# Antibody Fv design against plastocyanin

Target, plastocyanin from a Gammaproteobacteria bacterium: MSAFSFLLVPDLAAETVEVEIYKYQYHPKVVQVRVGDTVRWVNRERRQYHSVQLHRDGSDDEPLDSGYLFPQERWEQTFTQLGRYSYLCGPHPDMSGRVEVVE

Starting Fv, heavy (HC) and light (LC) chains, each numbered sequentially: VH: QVQLKQSGAELMKPGASVKISCKATGYTFTDYFMEWVKQRPGHGLEWIGEIFAKFGIINYNEKFKGKATLTADTSSNTAYMQLSSLTSEDSAVYYCARAPFIFSPEEEDKGMDFWGQGTSVTVSS VL: DIQLTQSPASLSASVGETVTITCRASGNIDDKLAWYQQKQGKSPQLLVYNADSLADGVPSRFSGSGSGTQYSLKINSLQPEDFGNYYCQHDRTRTLTFGGGTKLELK

Predicted structure:
């Protein structure tokens, strides 16, 4: 009797990737995550605010807005749809970044 | 003219509480953090904490949590620090100092550019 | 928390000399360093912010420099009014920390 071999596919646990906001930039500027992963933005400035205004490229959906992130505050988003998501800082619109959501 | 005027010297008994005031004139009080600093001979300068009244931000040095309580009254442009459960280790000069909140990239964070005159607190043994 | 080690603890110099005071951080503070002068019985006064920017009204004989974990305050051609205590301070992290101070005395 041959033993049944159960191929255990490794369970890819959802991950959290951190983006730091410091010196009027997002670090890293571009992140790649898989569907189900979370991105956490953390404001590392000492005495100023920033924000994340996030939209899916090519979508008519309303942008998501973190509101003001004061020093050490954080905002998380879990991504469930494939695509490119562009974002900027509302108070400082020259600050921008991107999340690329893949399988 | 920017000025930070602190309340006068305090002689206190162990276990008491004291409240120090810092009145701001010559600038927009709600555009700045108020920082609090302790100075003892032989221990240098220690940051206690800060308050930004406009958005209700209060940050403490962990060492001073439970010791210091920071408040502000925007109608009188006055910041306060209360020290509780006083011991001889609390005998020091206490300073208030302002630091800017940065609203736009064109603004410069010049740090603690103006300081109060200091308030001496002496806790008897 | 990031600690600041200031050296020397004390220093004697003559009017007209050039002196340098150093401040070493236990971690990168990314130029978020200030220098203060405190004369006997007075509150501190800001000299330098962001490592190398002079505060308003500070004479050009003062200069700050450094990066990362190593910073210096240089005073060219000391004047009688320059004697007193000097402190470095960082605000890179939530907790602000001061150096232990340097006493600059007239020789």
């Amino acid at each position: 009797m041959s033993a049944f071999s159960f191929l255990l596919v490794p369970d890819l646990a959802a991950e959290t990737v951190e983006v730091e906001i410091y010196k009027y930039q997002y670090h890293p500027k571009v992140v790649q995550v898989r569907v189900g992963d979370t991105v956490r933005w953390v404001n590392r400035e000492r005495r100023q605010y920033h924000s994340v205004q996030l939209h899916r490229d090519g979508s008519d959906d309303e942008p998501l807005d973190s509101g003001y992130l004061f020093p050490q505050e954080r905002w998380e988003q879990t991504f469930t749809q494939l695509g490119r998501y562009s974002y900027l800082c509302g108070p400082h619109p020259d600050m921008s970044g991107r999340v690329e959501v893949v399988e | 003219q920017v000025q930070l005027k602190q309340s006068g010297a305090e002689l206190m008994k162990p276990g008491a509480s004291v409240k120090i005031s810092c009145k701001a004139t010559g600038y927009t009080f709600t555009d700045y953090f108020m920082e609090w600093v302790k100075q003892r001979p032989g221990h240098g300068l220690e940051w206690i904490g800060e308050i930004f009244a406009k958005f209700g931000i209060i940050n403490y040095n962990e060492k001073f949590k439970g010791k210091a309580t920071l408040t502000a009254d925007t109608s009188s442009n006055t910041a306060y620090m209360q020290l509780s459960s006083l011991t001889s280790e609390d005998s020091a000069v206490y300073y208030c100092a302002r630091a800017p909140f940065i609203f736009s990239p064109e603004e410069e964070d010049k740090g603690m550019d103006f300081w109060g005159q200091g308030t001496s607190v002496t806790v008897s043994s | 928390d990031i600690q600041l080690t200031q050296s020397p603890a004390s220093l004697s110099a003559s009017v007209g000399e050039t002196v340098t005071i150093t401040c070493r951080a236990s971690g990168n503070i990314d130029d978020k360093l200030a220098w203060y002068q405190q004369k006997q019985g007075k509150s501190p006064q800001l000299l330098v912010y962001n490592a190398d920017s002079l505060a308003d009204g500070v004479p050009s004989r003062f200069s700050g420099s450094g990066s990362g974990t190593q910073y210096s305050l240089k005073i060219n051609s000391l004047q009688p009014e320059d004697f007193g205590n000097y402190y470095c301070q960082h605000d890179r992290t939530r907790t602000l920390t001061f150096g232990g101070g340097t006493k600059l005395e007239l020789k």

Every structure and binding outcome here came from computation, not from experiment.

## Trial 1

Judged against the starting design, the first incumbent, the HC I102D variant's predicted hold on the target was looser. In CDR-H3, HC I102 had made a backbone-to-backbone hydrogen bond with target R47 and rested against target Q48. The variant could not be placed reliably. Aspartate could in principle keep a backbone bond, so the loss of isoleucine's nonpolar bulk was a plausible cause.

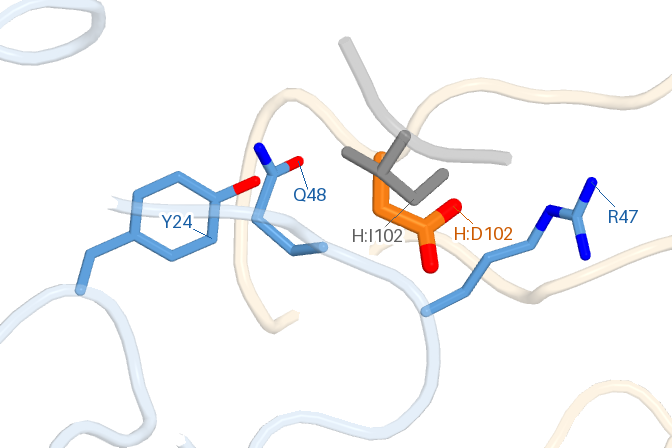
HC I102D near target Y24, R47 and Q48, with the old side chain gray, the new one orange and target residues blue. Throughout, dashed lines are the polar contacts of just the one model drawn; the text counts only contacts that most of the models share.

## Trial 2

The LC D30G variant showed much poorer predicted binding. LC D30, in CDR-L1, had hydrogen-bonded to target Y22 and formed a salt bridge with target K23. Glycine has no side chain for either role, and no dependable pose emerged. The carboxylate probably helped anchor this edge of the interface.

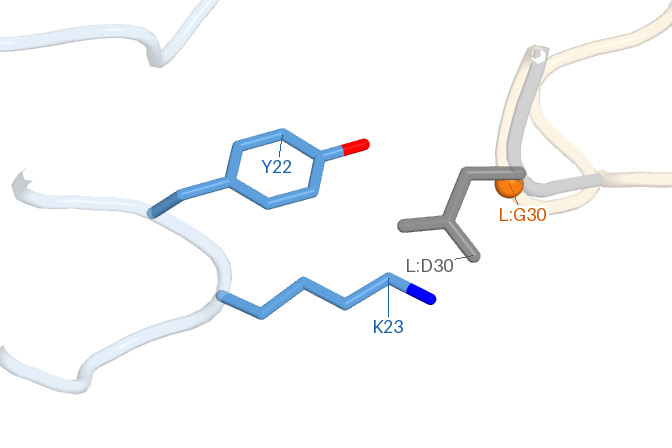
LC D30G laid onto the incumbent's pose, near target Y22 and K23.

## Trial 3

Incorporating HC F101Q was predicted to reduce affinity. The CDR-H3 phenylalanine had lain against target R47, Q48, Y49 and F70, a patch formed by neighboring loops. The glutamine variant's placement was uncertain. A flexible amide was presumably a poor substitute for a broad ring among these aromatic and long side chains.

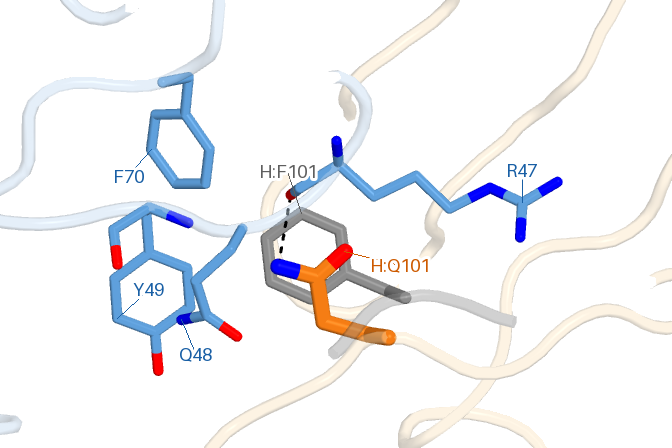
HC F101Q with target R47, Q48, Y49 and F70.

## Trial 4

Computationally, the binder carrying HC P100Q, HC I102H and LC D30M bound unfavorably compared with the incumbent. HC P100 had only grazed target R47, though proline may have stiffened CDR-H3. Histidine replaced the isoleucine beside target Q48, and methionine removed the charge facing target K23. With no trustworthy pose, the swaps' effects could not be separated.

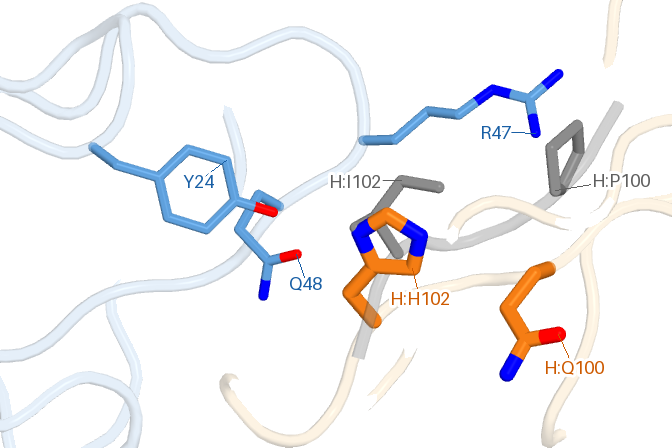
HC I102H and HC P100Q near target Y24, R47 and Q48.

## Trial 5

HC I102E was unfavorable for predicted binding. Glutamate reaches farther than aspartate, but it too gave no well-defined complex. Although target R47 was close, the isoleucine had bonded to its backbone while packing against target Q48. The position appeared to suit a nonpolar side chain better than an acid.

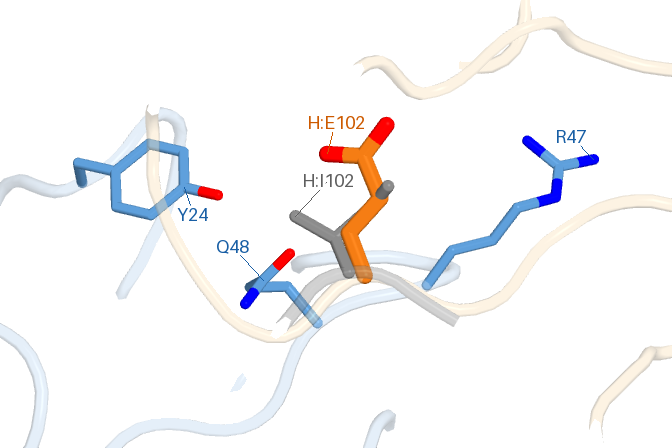
HC I102E near target Y24, R47 and Q48.

## Trial 6

For HC P100G with LC R94K, predicted binding deteriorated relative to the incumbent. LC R94, in CDR-L3, had made a backbone hydrogen bond to target R46 and leaned on target Q72. Lysine kept the charge but lacked the flat guanidinium group, while glycine may have loosened CDR-H3. The pose was unresolved, and either swap could have been responsible.

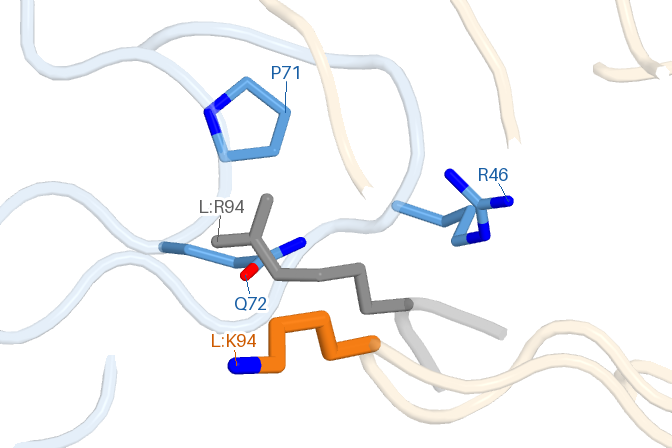
LC R94K near target R46, P71 and Q72.

## Trial 7

Judged against the incumbent, the variant with HC S104F, LC R92M and LC R94K had a far looser modelled hold on the target. HC S104 had made a backbone hydrogen bond to target Y24, and LC R92 had both hydrogen-bonded to and packed against target Y22. No reliable arrangement was found. Phenylalanine may have crowded the loop, methionine lacked arginine's hydrogen-bond donors, and lysine again replaced the arginine beside target Q72.

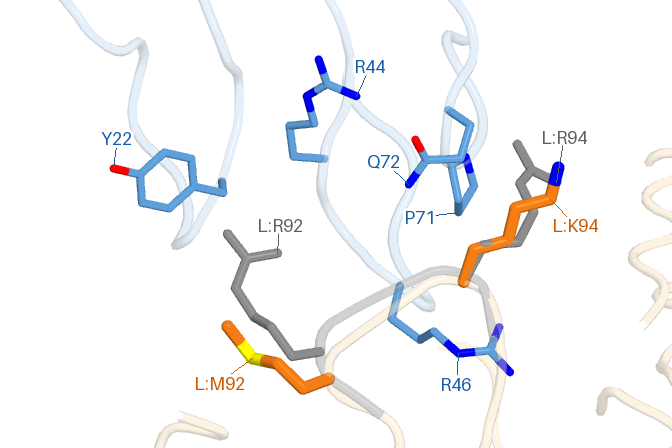
LC R94K and LC R92M near target Y22, R44, R46, P71 and Q72.

## Trial 8

The variant combining HC I57M, HC F101Y and HC D109L showed much poorer predicted binding. HC I57, in CDR-H2, had touched target F70, as had HC F101, and HC D109 had formed a salt bridge with target R47. The complex could not be modelled with confidence. Leucine removed a charge partner for that arginine, but the methionine or the added hydroxyl might also have mattered.

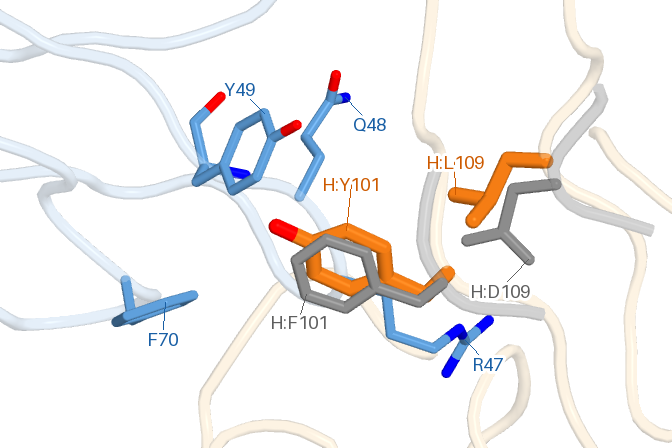
HC F101Y and HC D109L laid onto the incumbent's pose, near target R47, Q48, Y49 and F70.

## Trial 9

Incorporating HC F33M, HC F103Y and LC L96F was predicted to boost affinity. In CDR-H1, methionine kept the packing against target R47. HC Y103 still lay on target Y49 and gained a backbone hydrogen bond to target H92. In CDR-L3, LC F96 took over leucine's contact with target R46, where a ring could offer a cation–π interaction. No swap could be credited alone, and all three were carried into the new incumbent.

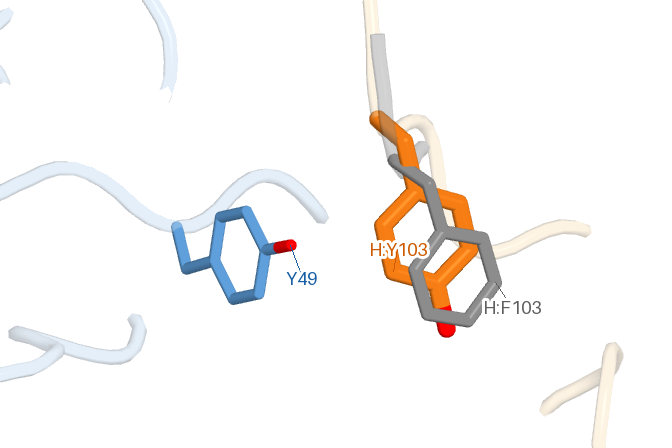
HC F103Y with target Y49.

## Trial 10

Computationally, the binder carrying LC F96Q bound very unfavorably compared with the new incumbent. The ring against target R46 became a polar amide, and the variant had no convincing pose. Both leucine and phenylalanine had supported this contact, suggesting that the arginine needed a nonpolar surface to lie on.

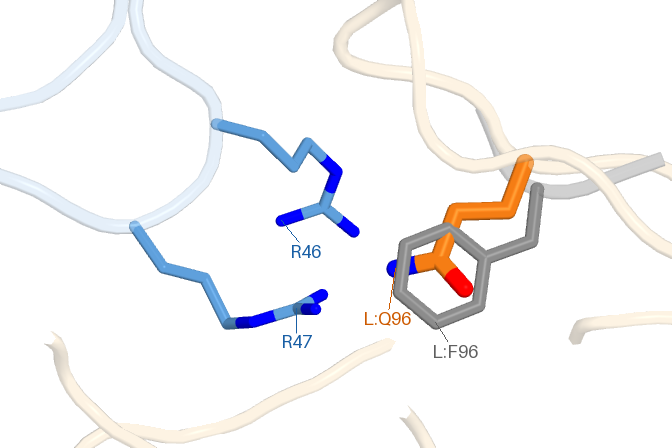
LC F96Q laid onto the incumbent's pose, near target R46 and R47.

## Trial 11

Together, HC F101V, HC P105V and LC R92V were strongly unfavorable for predicted binding. The pose shifted. HC V101 kept target R47 and reached P71 but lost Q48, Y49 and F70. HC V105 moved from target Y24 to Y49 and Y68, while LC V92 traded the hydrogen bond and packing at target Y22 for contact with Y24.

Elsewhere, HC F55 and HC I57 left target F70, and HC Y103 left target Y49. New packing of HC E50 on target R46, HC I57 on target Q72 and HC I102 on target R47 apparently did not compensate for the lost aromatic contacts.

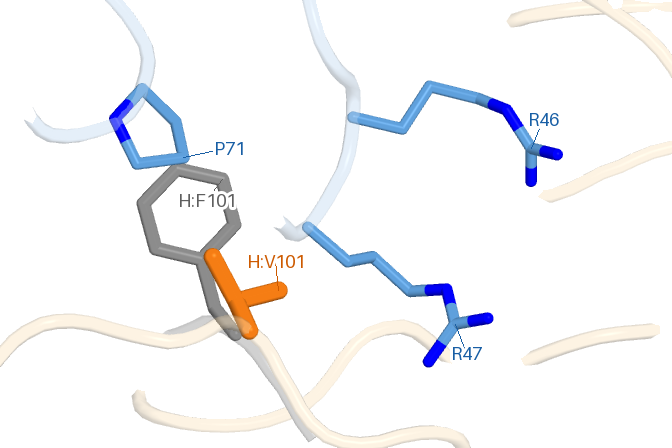
HC F101V near target R46, R47 and P71, with the old binder laid onto the new pose.

## Trial 12

For HC F55I with LC R92V, predicted binding deteriorated sharply. Isoleucine kept the CDR-H2 contact with target F70, but LC V92 lost target Y22 and only brushed K23. Backbone hydrogen bonds also disappeared, from HC Y103 to target H92, HC S104 to target Y24 and LC T93 to target R46.

HC F52 gained target F70, LC F96 gained target R47, and LC D91 formed a salt bridge with target R46. These gains seemed not to offset the broken hydrogen bonds.

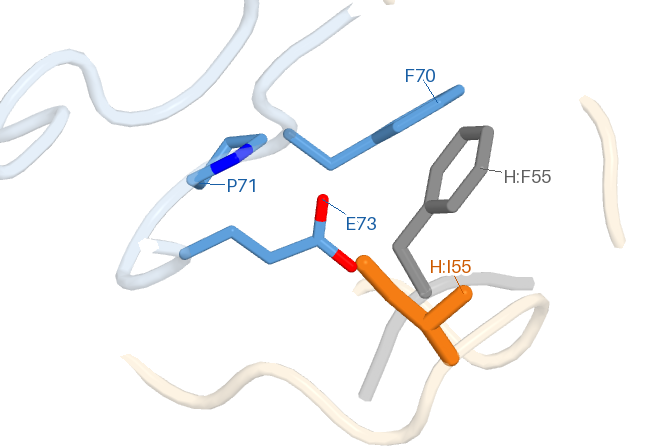
HC F55I near target F70, P71 and E73, with the old binder laid onto the new pose.

## Trial 13

Judged against the incumbent, the variant with HC F55Q and HC D109L was predicted to hold the target far more loosely. Glutamine replaced the ring against target F70, and leucine put a nonpolar group where aspartate had paired with target R47. Either mismatch could have mattered, but the pose was too uncertain to tell.

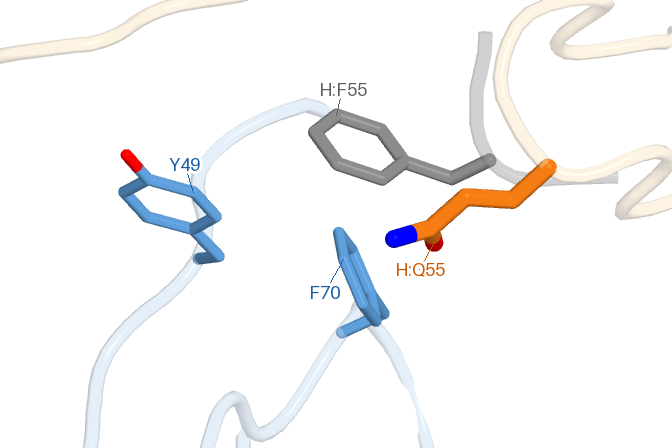
HC F55Q laid onto the incumbent's pose, near target Y49 and F70.

## Trial 14

The HC P105L and HC D109K variant showed much poorer predicted binding. HC P105 had sat against target Y24, and leucine lacked its backbone constraint. Lysine turned the acidic partner of target R47 into a like charge. No credible complex resulted, so repulsion and a looser loop both remained possible explanations.

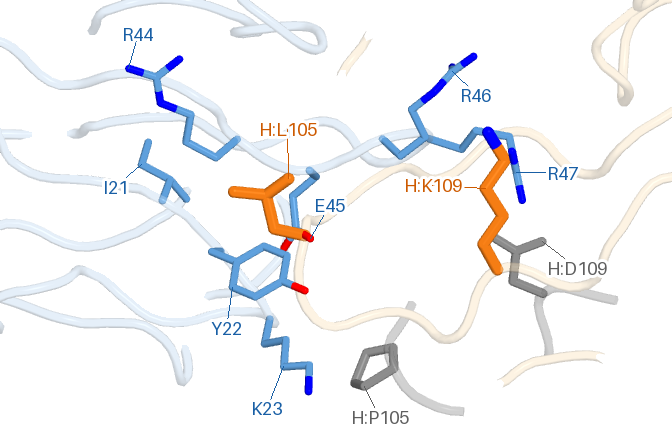
HC P105L and HC D109K laid onto the incumbent's pose, near target residues including Y22, K23, R46 and R47.

## Trial 15

Incorporating HC E50Q, HC F101L and HC D109Q was predicted to reduce affinity greatly. The glutamines neutralized the salt-bridge partners of target R46 (HC E50, in CDR-H2) and target R47 (HC D109). Leucine also removed the ring spanning target R47, Q48, Y49 and F70. No pose could be trusted, perhaps because charge pairing and packing were weakened together.

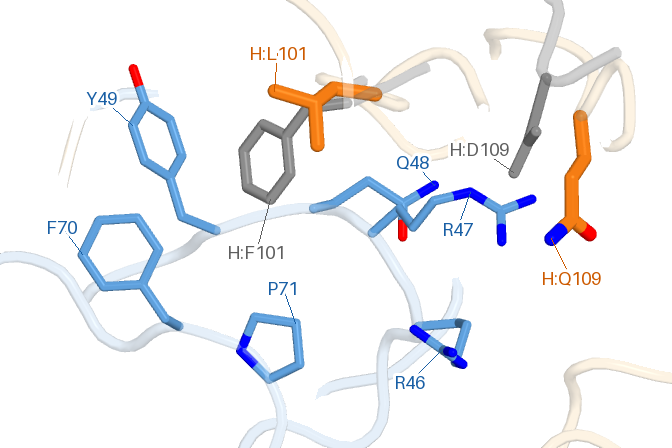
HC F101L and HC D109Q laid onto the incumbent's pose, near target R46, R47, Q48, Y49, F70 and P71.

## Trial 16

Computationally, the binder carrying HC F101I, HC P105V and LC D30L bound much less favorably than the incumbent. Branched aliphatic side chains replaced the ring at target Y49 and F70, the proline at target Y24 and the carboxylate at target Y22 and K23. The binder's position was left undetermined. Hydrophobicity alone seemed unable to replace the original shapes and polar bonds.

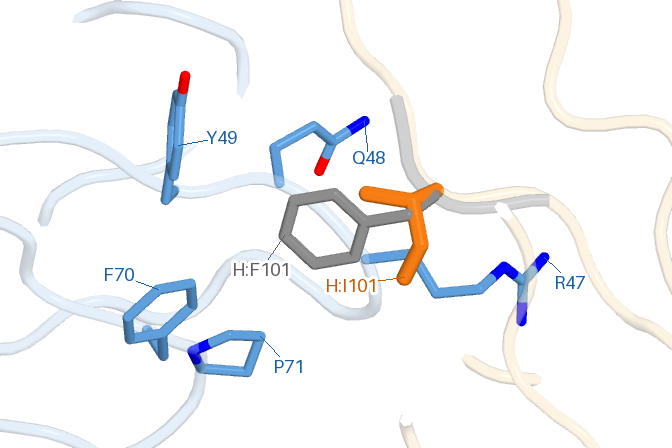
HC F101I laid onto the incumbent's pose, near target R47, Q48, Y49, F70 and P71.

## Trial 17

LC R94Y was favorable for predicted binding. Like arginine, tyrosine made a backbone hydrogen bond to target R46 and packed against Q72 on a target strand, so the contacts did not explain the gain. A flat, neutral ring may have packed better while removing positive charge from an arginine-rich neighborhood. The variant became the incumbent.

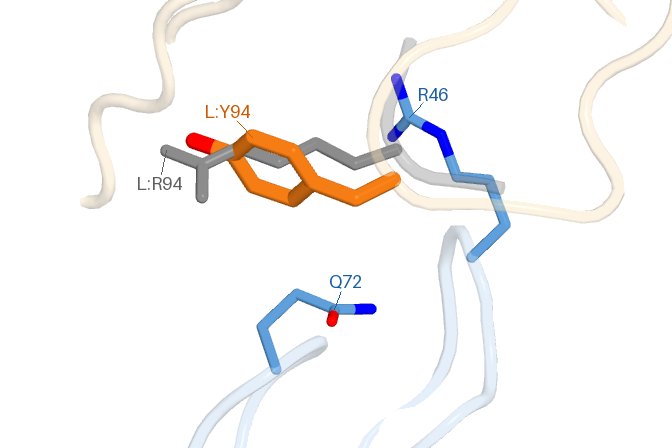
LC R94Y with target R46 and Q72.

## Trial 18

For HC D109N with HC G111S, predicted binding improved relative to the incumbent. HC N109 gave up the salt bridge and only skimmed target R47. HC G111 had been in marginal contact with that arginine, and serine made no lasting target contact.

Target R47 instead formed salt bridges with HC E35 and HC E50, while losing its packing with HC M33 and HC A99 and a backbone hydrogen bond with HC P100. The arginine seemed to have found better acidic partners, although neither swap was tested alone. Both were kept.

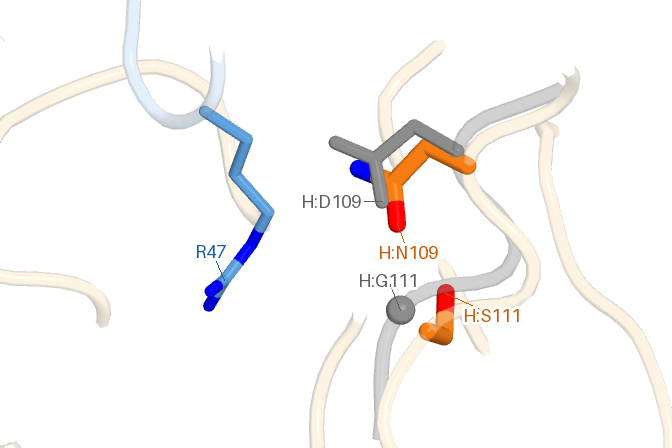
HC D109N and HC G111S near target R47.

## Final design

The last incumbent was the best overall, with a confidently modelled interface and far better predicted binding than the start. It carried HC F33M, F103Y, D109N and G111S, with LC R94Y and L96F.

Final sequence: VH: QVQLKQSGAELMKPGASVKISCKATGYTFTDYMMEWVKQRPGHGLEWIGEIFAKFGIINYNEKFKGKATLTADTSSNTAYMQLSSLTSEDSAVYYCARAPFIYSPEEENKSMDFWGQGTSVTVSS VL: DIQLTQSPASLSASVGETVTITCRASGNIDDKLAWYQQKQGKSPQLLVYNADSLADGVPSRFSGSGSGTQYSLKINSLQPEDFGNYYCQHDRTYTFTFGGGTKLELK

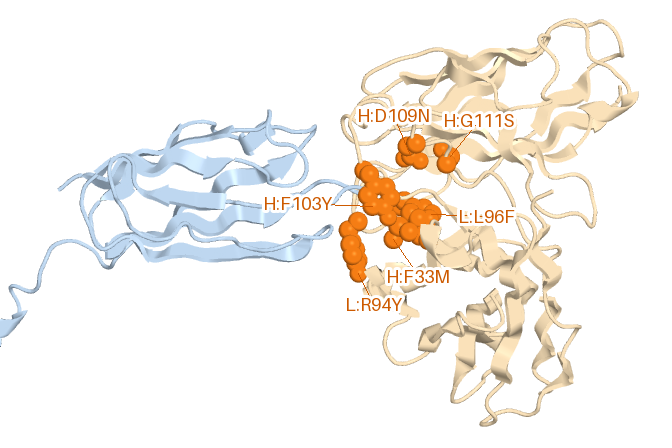
The final complex, with the target pale blue, the binder pale orange and side chains that differ from the start as orange spheres.

## What the target wanted

The predictions favored acidic partners for target R46 and R47, supplied in the end by HC E35, HC E50 and LC D91. HC D109 was dispensable when R47 paired elsewhere. Target R46 also suited a nonpolar neighbor at LC 96, along with backbone hydrogen bonds from LC T93 and Y94. At LC 94, beside target Q72, tyrosine was preferred to arginine.

Around target Q48, Y49 and F70, the models favored aromatic rings at HC 55, 101 and 103 and isoleucine at HC 57 and 102. Target Y22 was held by the hydrogen-bonding side chains of LC D30 and R92, and target Y24 by the backbone of HC S104 and the ring of HC P105.

The clearest swaps to avoid, each predicted to weaken binding on its own, were acids at HC 102, glutamine at HC 101 or LC 96, and glycine at LC 30. Aliphatic residues at HC 101, HC 105 or LC 92, and leucine, lysine or glutamine at HC 109, were disfavored only in combinations, so their individual costs remained uncertain.